Engineer: This site mixes exposed strand backbone and aromatic rings with charged and polar side chains, so a binder has to cover greasy surface while satisfying the polar groups it buries. The target is a DUF1883 domain-containing protein from a Calditrichota bacterium, and the binder is a nanobody, numbered sequentially along its chain.

The target sequence is: MKYLHYHFNLKSNNVVQVDLKSPAYIRLLNEEHYRAYREGKQYRFFGGLAESSPANIKPPHKGEWHLCIDLSGRDGELGATVHIIQEVASTRKQSKSKKRK

The starting nanobody is: QVQLQESGGGLVQAGGSLRLSCAASGNVSRINYMGWYRQAPGKEREFVAGIGAGEPEYADSVKGRFTISRDNAKNTVYLQMNSLKPEDTAVYYCAAYLSNGTQPYWGQGTQVTVSS

How do they meet?

Analyst: Every structure and binding effect here comes from computation, not measurement. The nanobody's Tyr33 in CDR1 and Tyr97 in CDR3 rest against target Phe46, while framework Tyr37 and Phe47 cover target Pro60 and His61. CDR2 supplies hydrogen bonds through Ala53 and Glu57, and the CDR3 backbone pairs with target Gly47. Each mutant is compared with the parent sequence, meaning the best design so far.

Engineer: Evaluate asparagine 32 to leucine, alanine 53 to glycine and asparagine 100 to glycine together.

Analyst: That mutant is predicted to fall far below the parent. Asn32 only grazes target Arg44 and Phe45, Ala53 hydrogen-bonds through its backbone to target His33 and Arg44, and Asn100 pairs with the backbone of target Gly47. The mutant has no reliable pose. Glycines may loosen the loops, but no single substitution can be blamed.

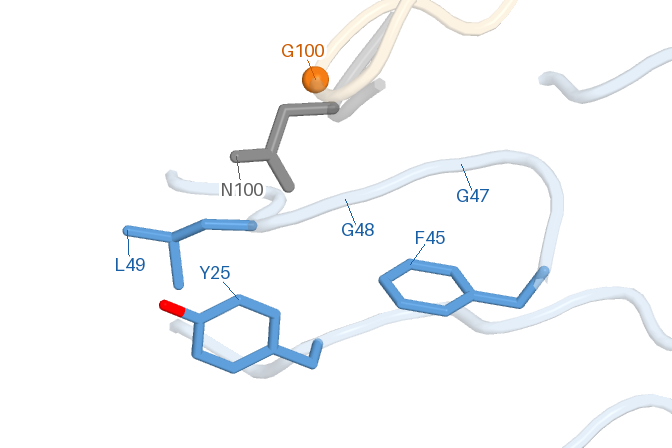
Asparagine 100 to glycine near target Tyr25, Phe45 and Gly47, with the old side chain gray, the new one orange and target residues blue. Throughout, dashed lines are the polar contacts of just the one model drawn; only those that persist from model to model count as bonds in the text.

Engineer: Is a mutant with glycine 52 to alanine, glycine 54 to tyrosine and glutamate 55 to isoleucine predicted to bind more strongly?

Analyst: No, it is predicted to bind far more weakly. These CDR2 residues skim the target, Gly52 at Arg44, Gly54 at Glu32 and His33, and Glu55 at Glu32. With them replaced, no dependable complex emerges. Such light contacts explain little, though a change in loop shape is plausible.

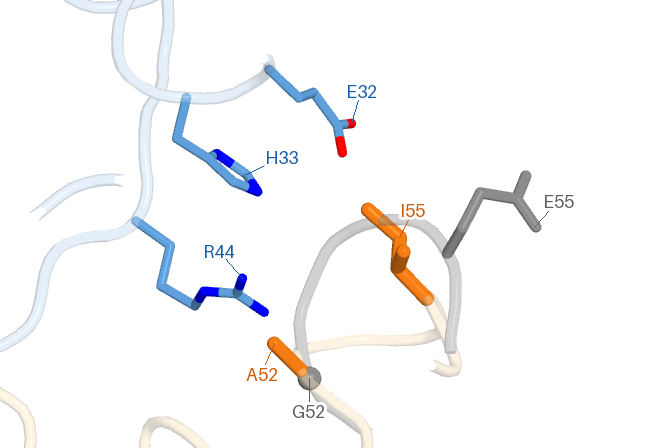
Glutamate 55 to isoleucine and glycine 52 to alanine, laid onto the parent's pose beside target Glu32, His33 and Arg44.

Engineer: How does binding shift, if at all, with tyrosine 97 to tryptophan?

Analyst: Predicted binding shifts sharply upward. Both rings lie against target Phe46 and Pro60, but the larger indole probably covers that nonpolar patch more fully. Elsewhere, the backbone of the nanobody's Glu55 gains a hydrogen bond to target Glu32. Trp97 joins the parent sequence.

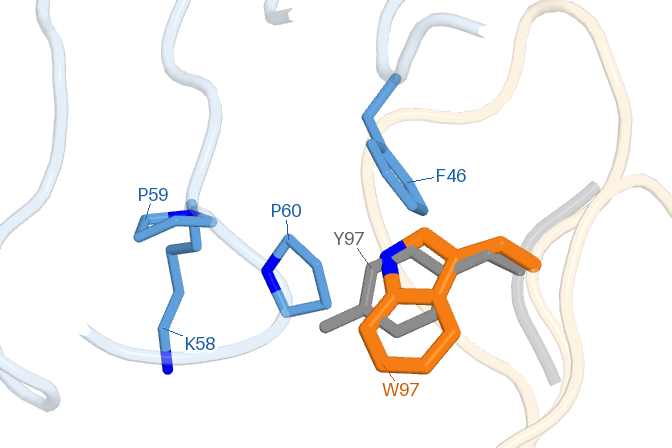
Tyrosine 97 to tryptophan beside target Phe46, Lys58, Pro59 and Pro60.

Engineer: True or false: glutamate 57 to aspartate binds less tightly than this parent.

Analyst: True, far less tightly by prediction. In the parent, Glu57 hydrogen-bonds to target Asn30 and His61, leans on His61 and forms a salt bridge with Arg44. Aspartate keeps the charge, yet yields no trustworthy pose. Being one methylene shorter, it may be unable to reach those partners.

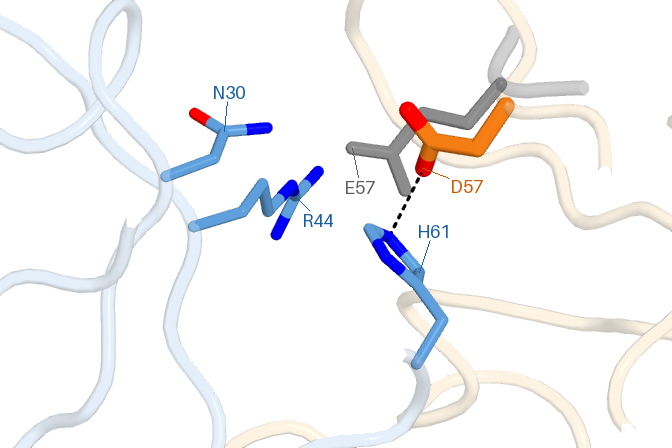
Glutamate 57 to aspartate near target Asn30, Arg44 and His61.

Engineer: Evaluate alanine 53 to proline.

Analyst: It probably underperforms the parent by a wide margin. The Ala53 backbone bonds to target His33 and Arg44, whereas the mutant has no settled placement. Proline lacks an amide hydrogen and restricts backbone angles, and either could disrupt this part of CDR2.

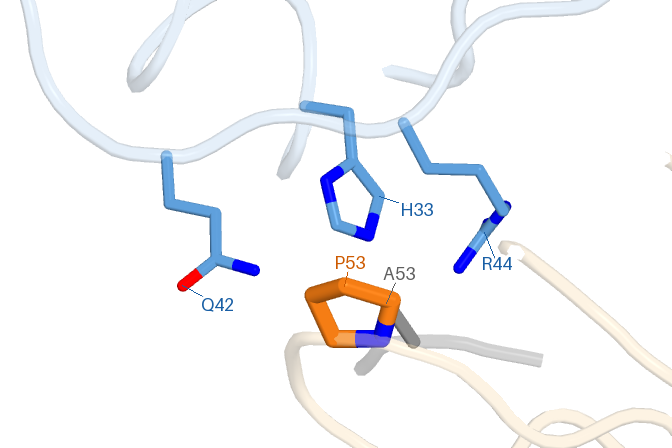
Alanine 53 to proline near target His33, Gln42 and Arg44.

Engineer: Is glycine 52 to aspartate predicted to bind more strongly?

Analyst: No, it is expected to bind much more weakly. Gly52 just brushes target Arg44, so an acid might seem a natural partner, but no convincing pose results. Possibly the short carboxylate loses its water without reaching a good salt-bridge geometry.

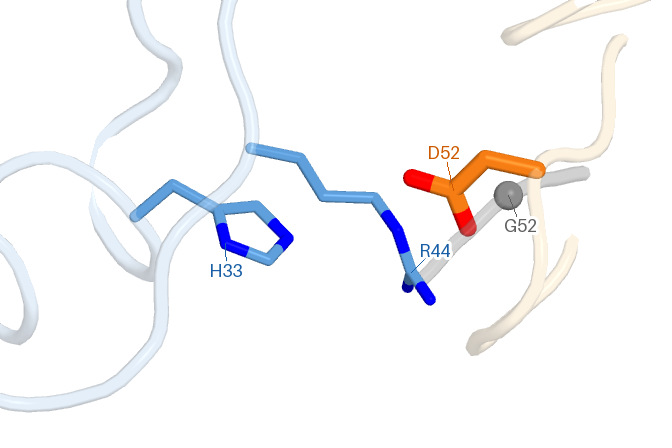
Glycine 52 to aspartate beside target His33 and Arg44.

Engineer: Which way does binding move with glutamate 57 to tyrosine?

Analyst: Steeply downward in the prediction. The Glu57 links to target Asn30, Arg44 and His61 give way to an uncertain pose. Tyrosine has length and a hydroxyl, but a bulky neutral ring is probably a poor substitute for a flexible carboxylate among these hydrogen-bond donors.

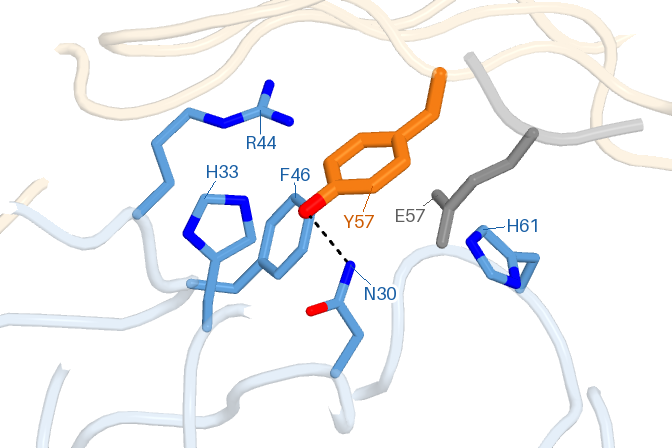
Glutamate 57 to tyrosine near target Asn30, Arg44, Phe46 and His61.

Engineer: True or false: alanine 53 to glutamate binds less tightly than the parent.

Analyst: True, it is predicted to bind less tightly. Glu53 keeps the backbone hydrogen bonds to target His33 and Arg44, so the contacts don't explain the loss. The added charge finds no salt bridge, even with that arginine nearby.

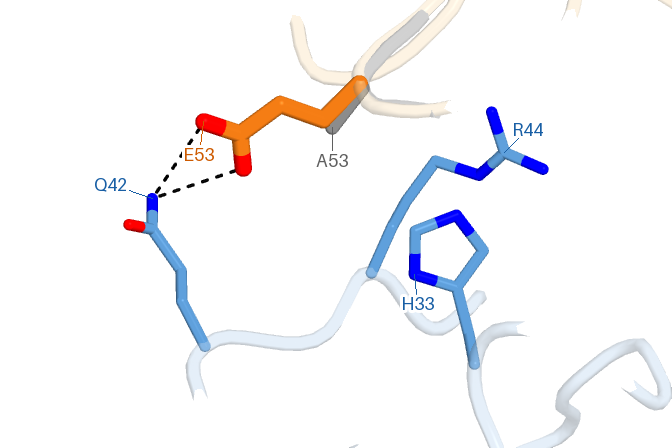
Alanine 53 to glutamate beside target His33, Gln42 and Arg44.

Engineer: Evaluate asparagine 100 to serine.

Analyst: It probably underperforms the parent. Asn100 makes a backbone-to-backbone hydrogen bond with target Gly47, while Ser100 only grazes that residue. Serine has the same backbone groups, so the side chain presumably influences how this part of CDR3 sits.

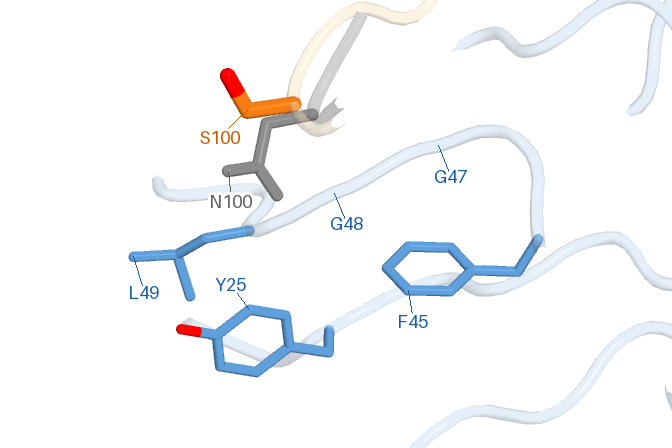
Asparagine 100 to serine near target Tyr25, Gly47 and Gly48.

Engineer: Is asparagine 100 to tyrosine predicted to bind more strongly?

Analyst: No, the prediction is for far weaker binding. In place of the backbone pairing with target Gly47, there is no credible pose. A large ring may be hard to accommodate where the main chains approach so closely.

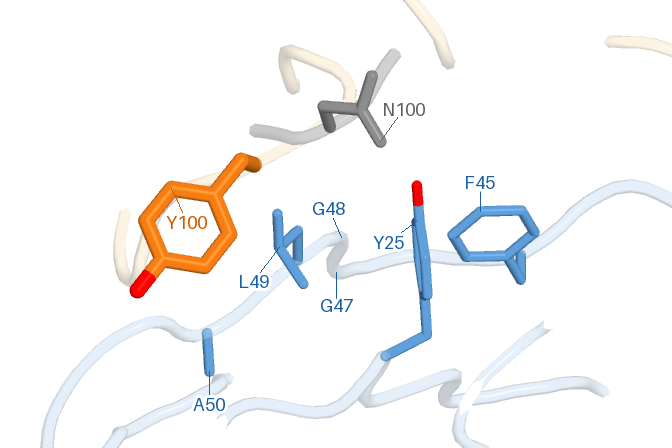
Asparagine 100 to tyrosine near target Tyr25, Gly47, Leu49 and Ala50.

Engineer: How does binding shift with the nanobody's tyrosine 33 to isoleucine?

Analyst: It shifts far downward, as modelled. Tyr33 lies against target Arg44, Phe46 and Pro60, and the mutant cannot be placed reliably. Isoleucine is hydrophobic too, but its short, branched shape probably cannot span that surface as a flat ring does.

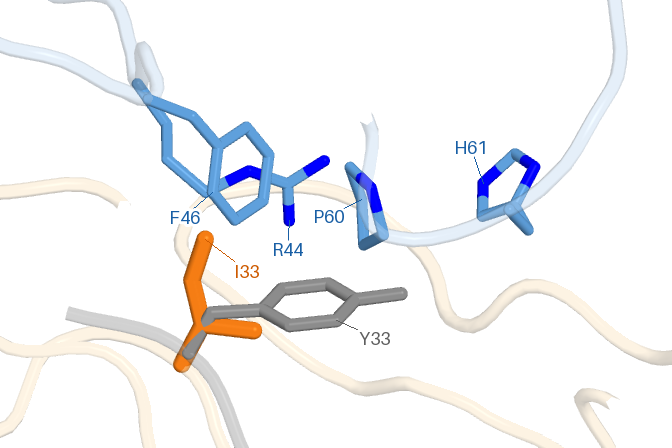
Tyrosine 33 to isoleucine, laid onto the parent's pose near target Arg44, Phe46 and Pro60.

Engineer: True or false: tyrosine 33 to histidine binds less tightly than the parent.

Analyst: True, it is computed to bind much less tightly. Histidine retains a ring, yet no firm pose replaces the packing on target Arg44, Phe46 and Pro60. Taken with isoleucine, this suggests the position needs tyrosine's size as well as its aromatic face.

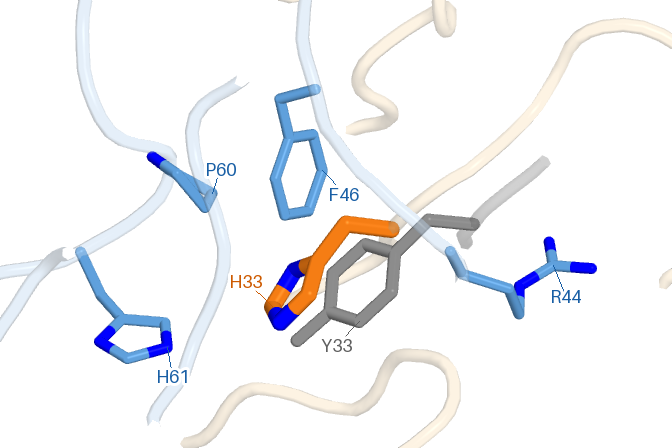
Tyrosine 33 to histidine near target Arg44, Phe46 and Pro60.

Engineer: Evaluate alanine 53 to tryptophan.

Analyst: It is predicted to underperform the parent. Trp53 trades the backbone hydrogen bonds for packing against target Asn30, His33, Arg44, Phe45, Phe46 and Trp65, and the pose shifts. The nanobody's Asn32 gains hydrogen bonds to target Arg44, but its Tyr33 leaves that arginine, Glu55 loses target Glu32, and Glu57 loses target Asn30. The new surface apparently fails to repay what it displaces.

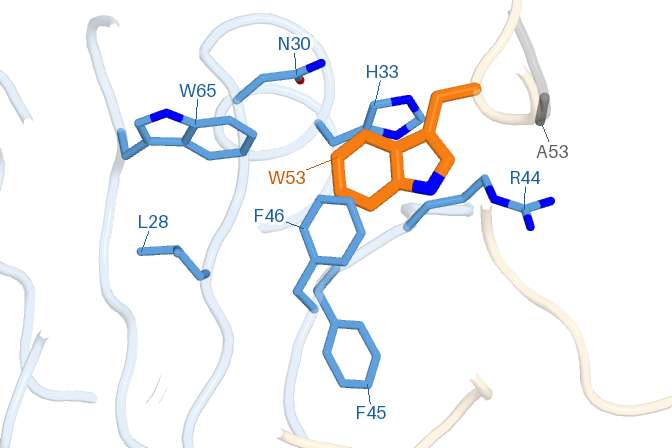
Alanine 53 to tryptophan, with the old binder laid onto the new pose, among target Asn30, His33, Arg44, Phe46 and Trp65.

Engineer: Is threonine 102 to phenylalanine predicted to bind more strongly?

Analyst: Yes, stronger binding is predicted. Thr102 in CDR3 makes only glancing contact with target Gly47, Asn56 and Lys58. Phe102 settles against target Ile26, Gly47, Gly48, Leu49, Ala50 and Ile57. The glycines likely leave room for a ring, while the aliphatic residues offer it nonpolar surface. Phe102 joins Trp97 in the parent sequence.

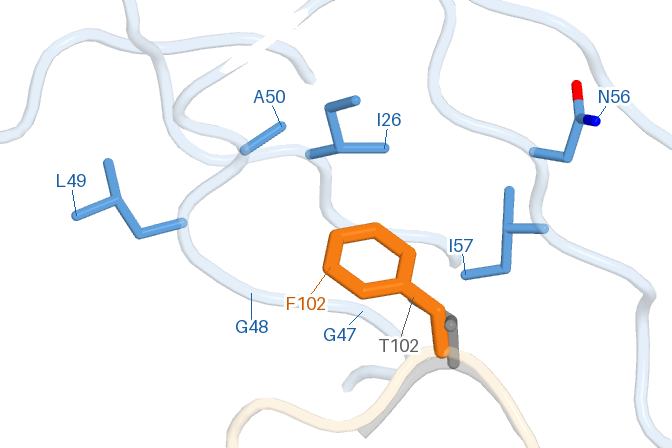
Threonine 102 to phenylalanine among target Ile26, Gly47, Gly48, Leu49, Ala50 and Ile57.

Engineer: What happens to binding with glutamate 57 to arginine?

Analyst: Predicted binding drops a long way. In this parent, Glu57 hydrogen-bonds to target Asn30 and His61 and rests on the histidine, while the mutant has no dependable pose. Arginine would put a positive charge near target Arg44. Along with aspartate and tyrosine, it suggests that both charge and reach matter here.

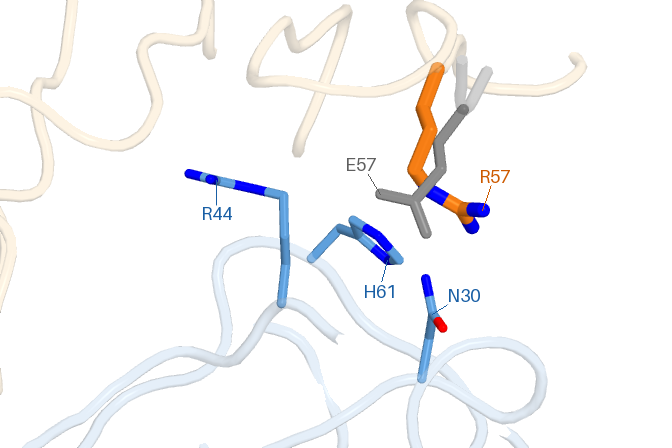
Glutamate 57 to arginine near target Asn30, Arg44 and His61.

Engineer: True or false: asparagine 100 to glycine, by itself, binds less tightly than the parent.

Analyst: False; predicted binding is roughly equal. With Phe102 present, Asn100 only skims target Tyr25, Gly47, Gly48 and Leu49, and Gly100 restores the backbone bond to Gly47. Extra flexibility may offset that gain. The asparagine side chain looks dispensable in this background, although serine fared worse in the earlier one. The parent keeps Asn100.

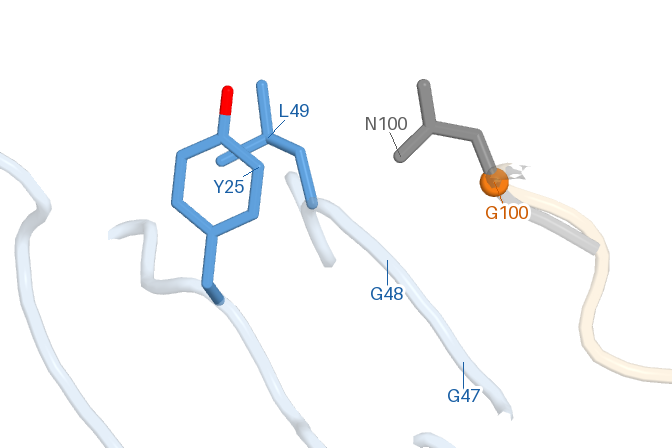
Asparagine 100 to glycine beside target Tyr25, Gly47, Gly48 and Leu49.

Engineer: Evaluate glycine 52 to tryptophan, alanine 53 to glycine and proline 56 to threonine together.

Analyst: That mutant probably outperforms the parent. Where Gly52 brushed target Arg44, Trp52 lies against His33, Arg44, Phe45 and Phe46. Gly53 gives up alanine's backbone bonds and only grazes Arg44, and neither Pro56 nor Thr56 touches the target consistently. The nanobody's Tyr33 exchanges target Arg44 for Pro60, and Glu57 loses target Asn30. Glu55 gains a hydrogen bond to target His33 but approaches the like charge of Glu32.

An indole suits this aromatic and arginine surface, and the neighbouring glycine may help it fit, but the credit cannot be divided. All three substitutions are carried forward.

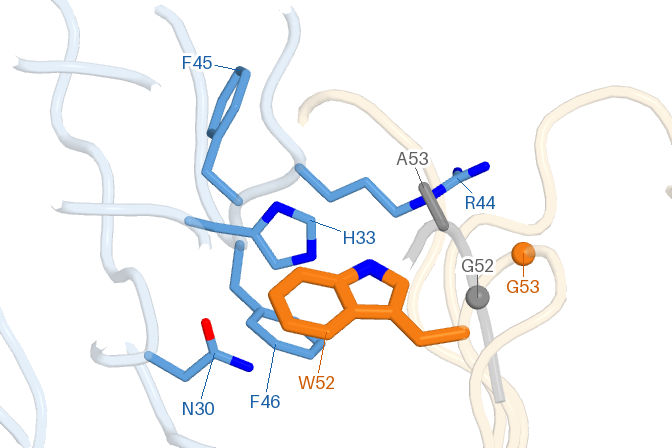
Glycine 52 to tryptophan and alanine 53 to glycine beside target His33, Arg44, Phe45 and Phe46.

Engineer: Which design is best overall?

Analyst: That one, with Trp52, Gly53, Thr56, Trp97 and Phe102. It is predicted to bind far better than the starting nanobody, with a confidently modelled interface.

Its sequence is: QVQLQESGGGLVQAGGSLRLSCAASGNVSRINYMGWYRQAPGKEREFVAGIWGGETEYADSVKGRFTISRDNAKNTVYLQMNSLKPEDTAVYYCAAWLSNGFQPYWGQGTQVTVSS

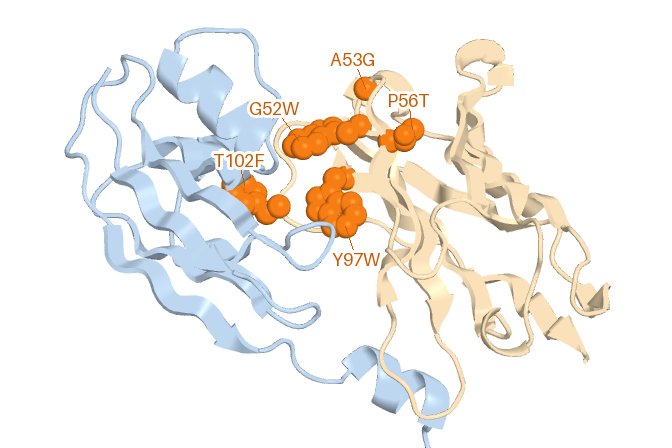
The whole final complex, with the target pale blue, the binder pale orange and the side chains that differ from the start as orange spheres.

Engineer: What does this target want from a binder?

Analyst: The predictions favor large aromatic side chains in particular places. Tyr33 and Trp97 cover target Phe46 and Pro60, Phe102 fills the patch around target Ile26, Ala50 and Ile57, and Trp52, in company with Gly53 and Thr56, covers target His33 and Arg44 through Phe46. Framework Tyr37 and Phe47, never varied, rest on target Pro60 and His61.

Polar contacts position those rings. The predictions favor glutamate at nanobody position 57, facing target His61, and asparagine or glycine at 100, where the CDR3 backbone pairs with target Gly47. In the final model, Trp97 and Phe102 also hydrogen-bond to the backbone of target Lys58, Gln103 to that of target Asn56, and Asn32 to that of target Phe45.

On the nanobody, the predictions argue against shrinking Tyr33, changing the charge or reach of Glu57, and placing aspartate at 52, proline, glutamate or tryptophan at 53, or serine or tyrosine at 100. They favor added bulk where it covers open target surface while leaving the pose largely intact.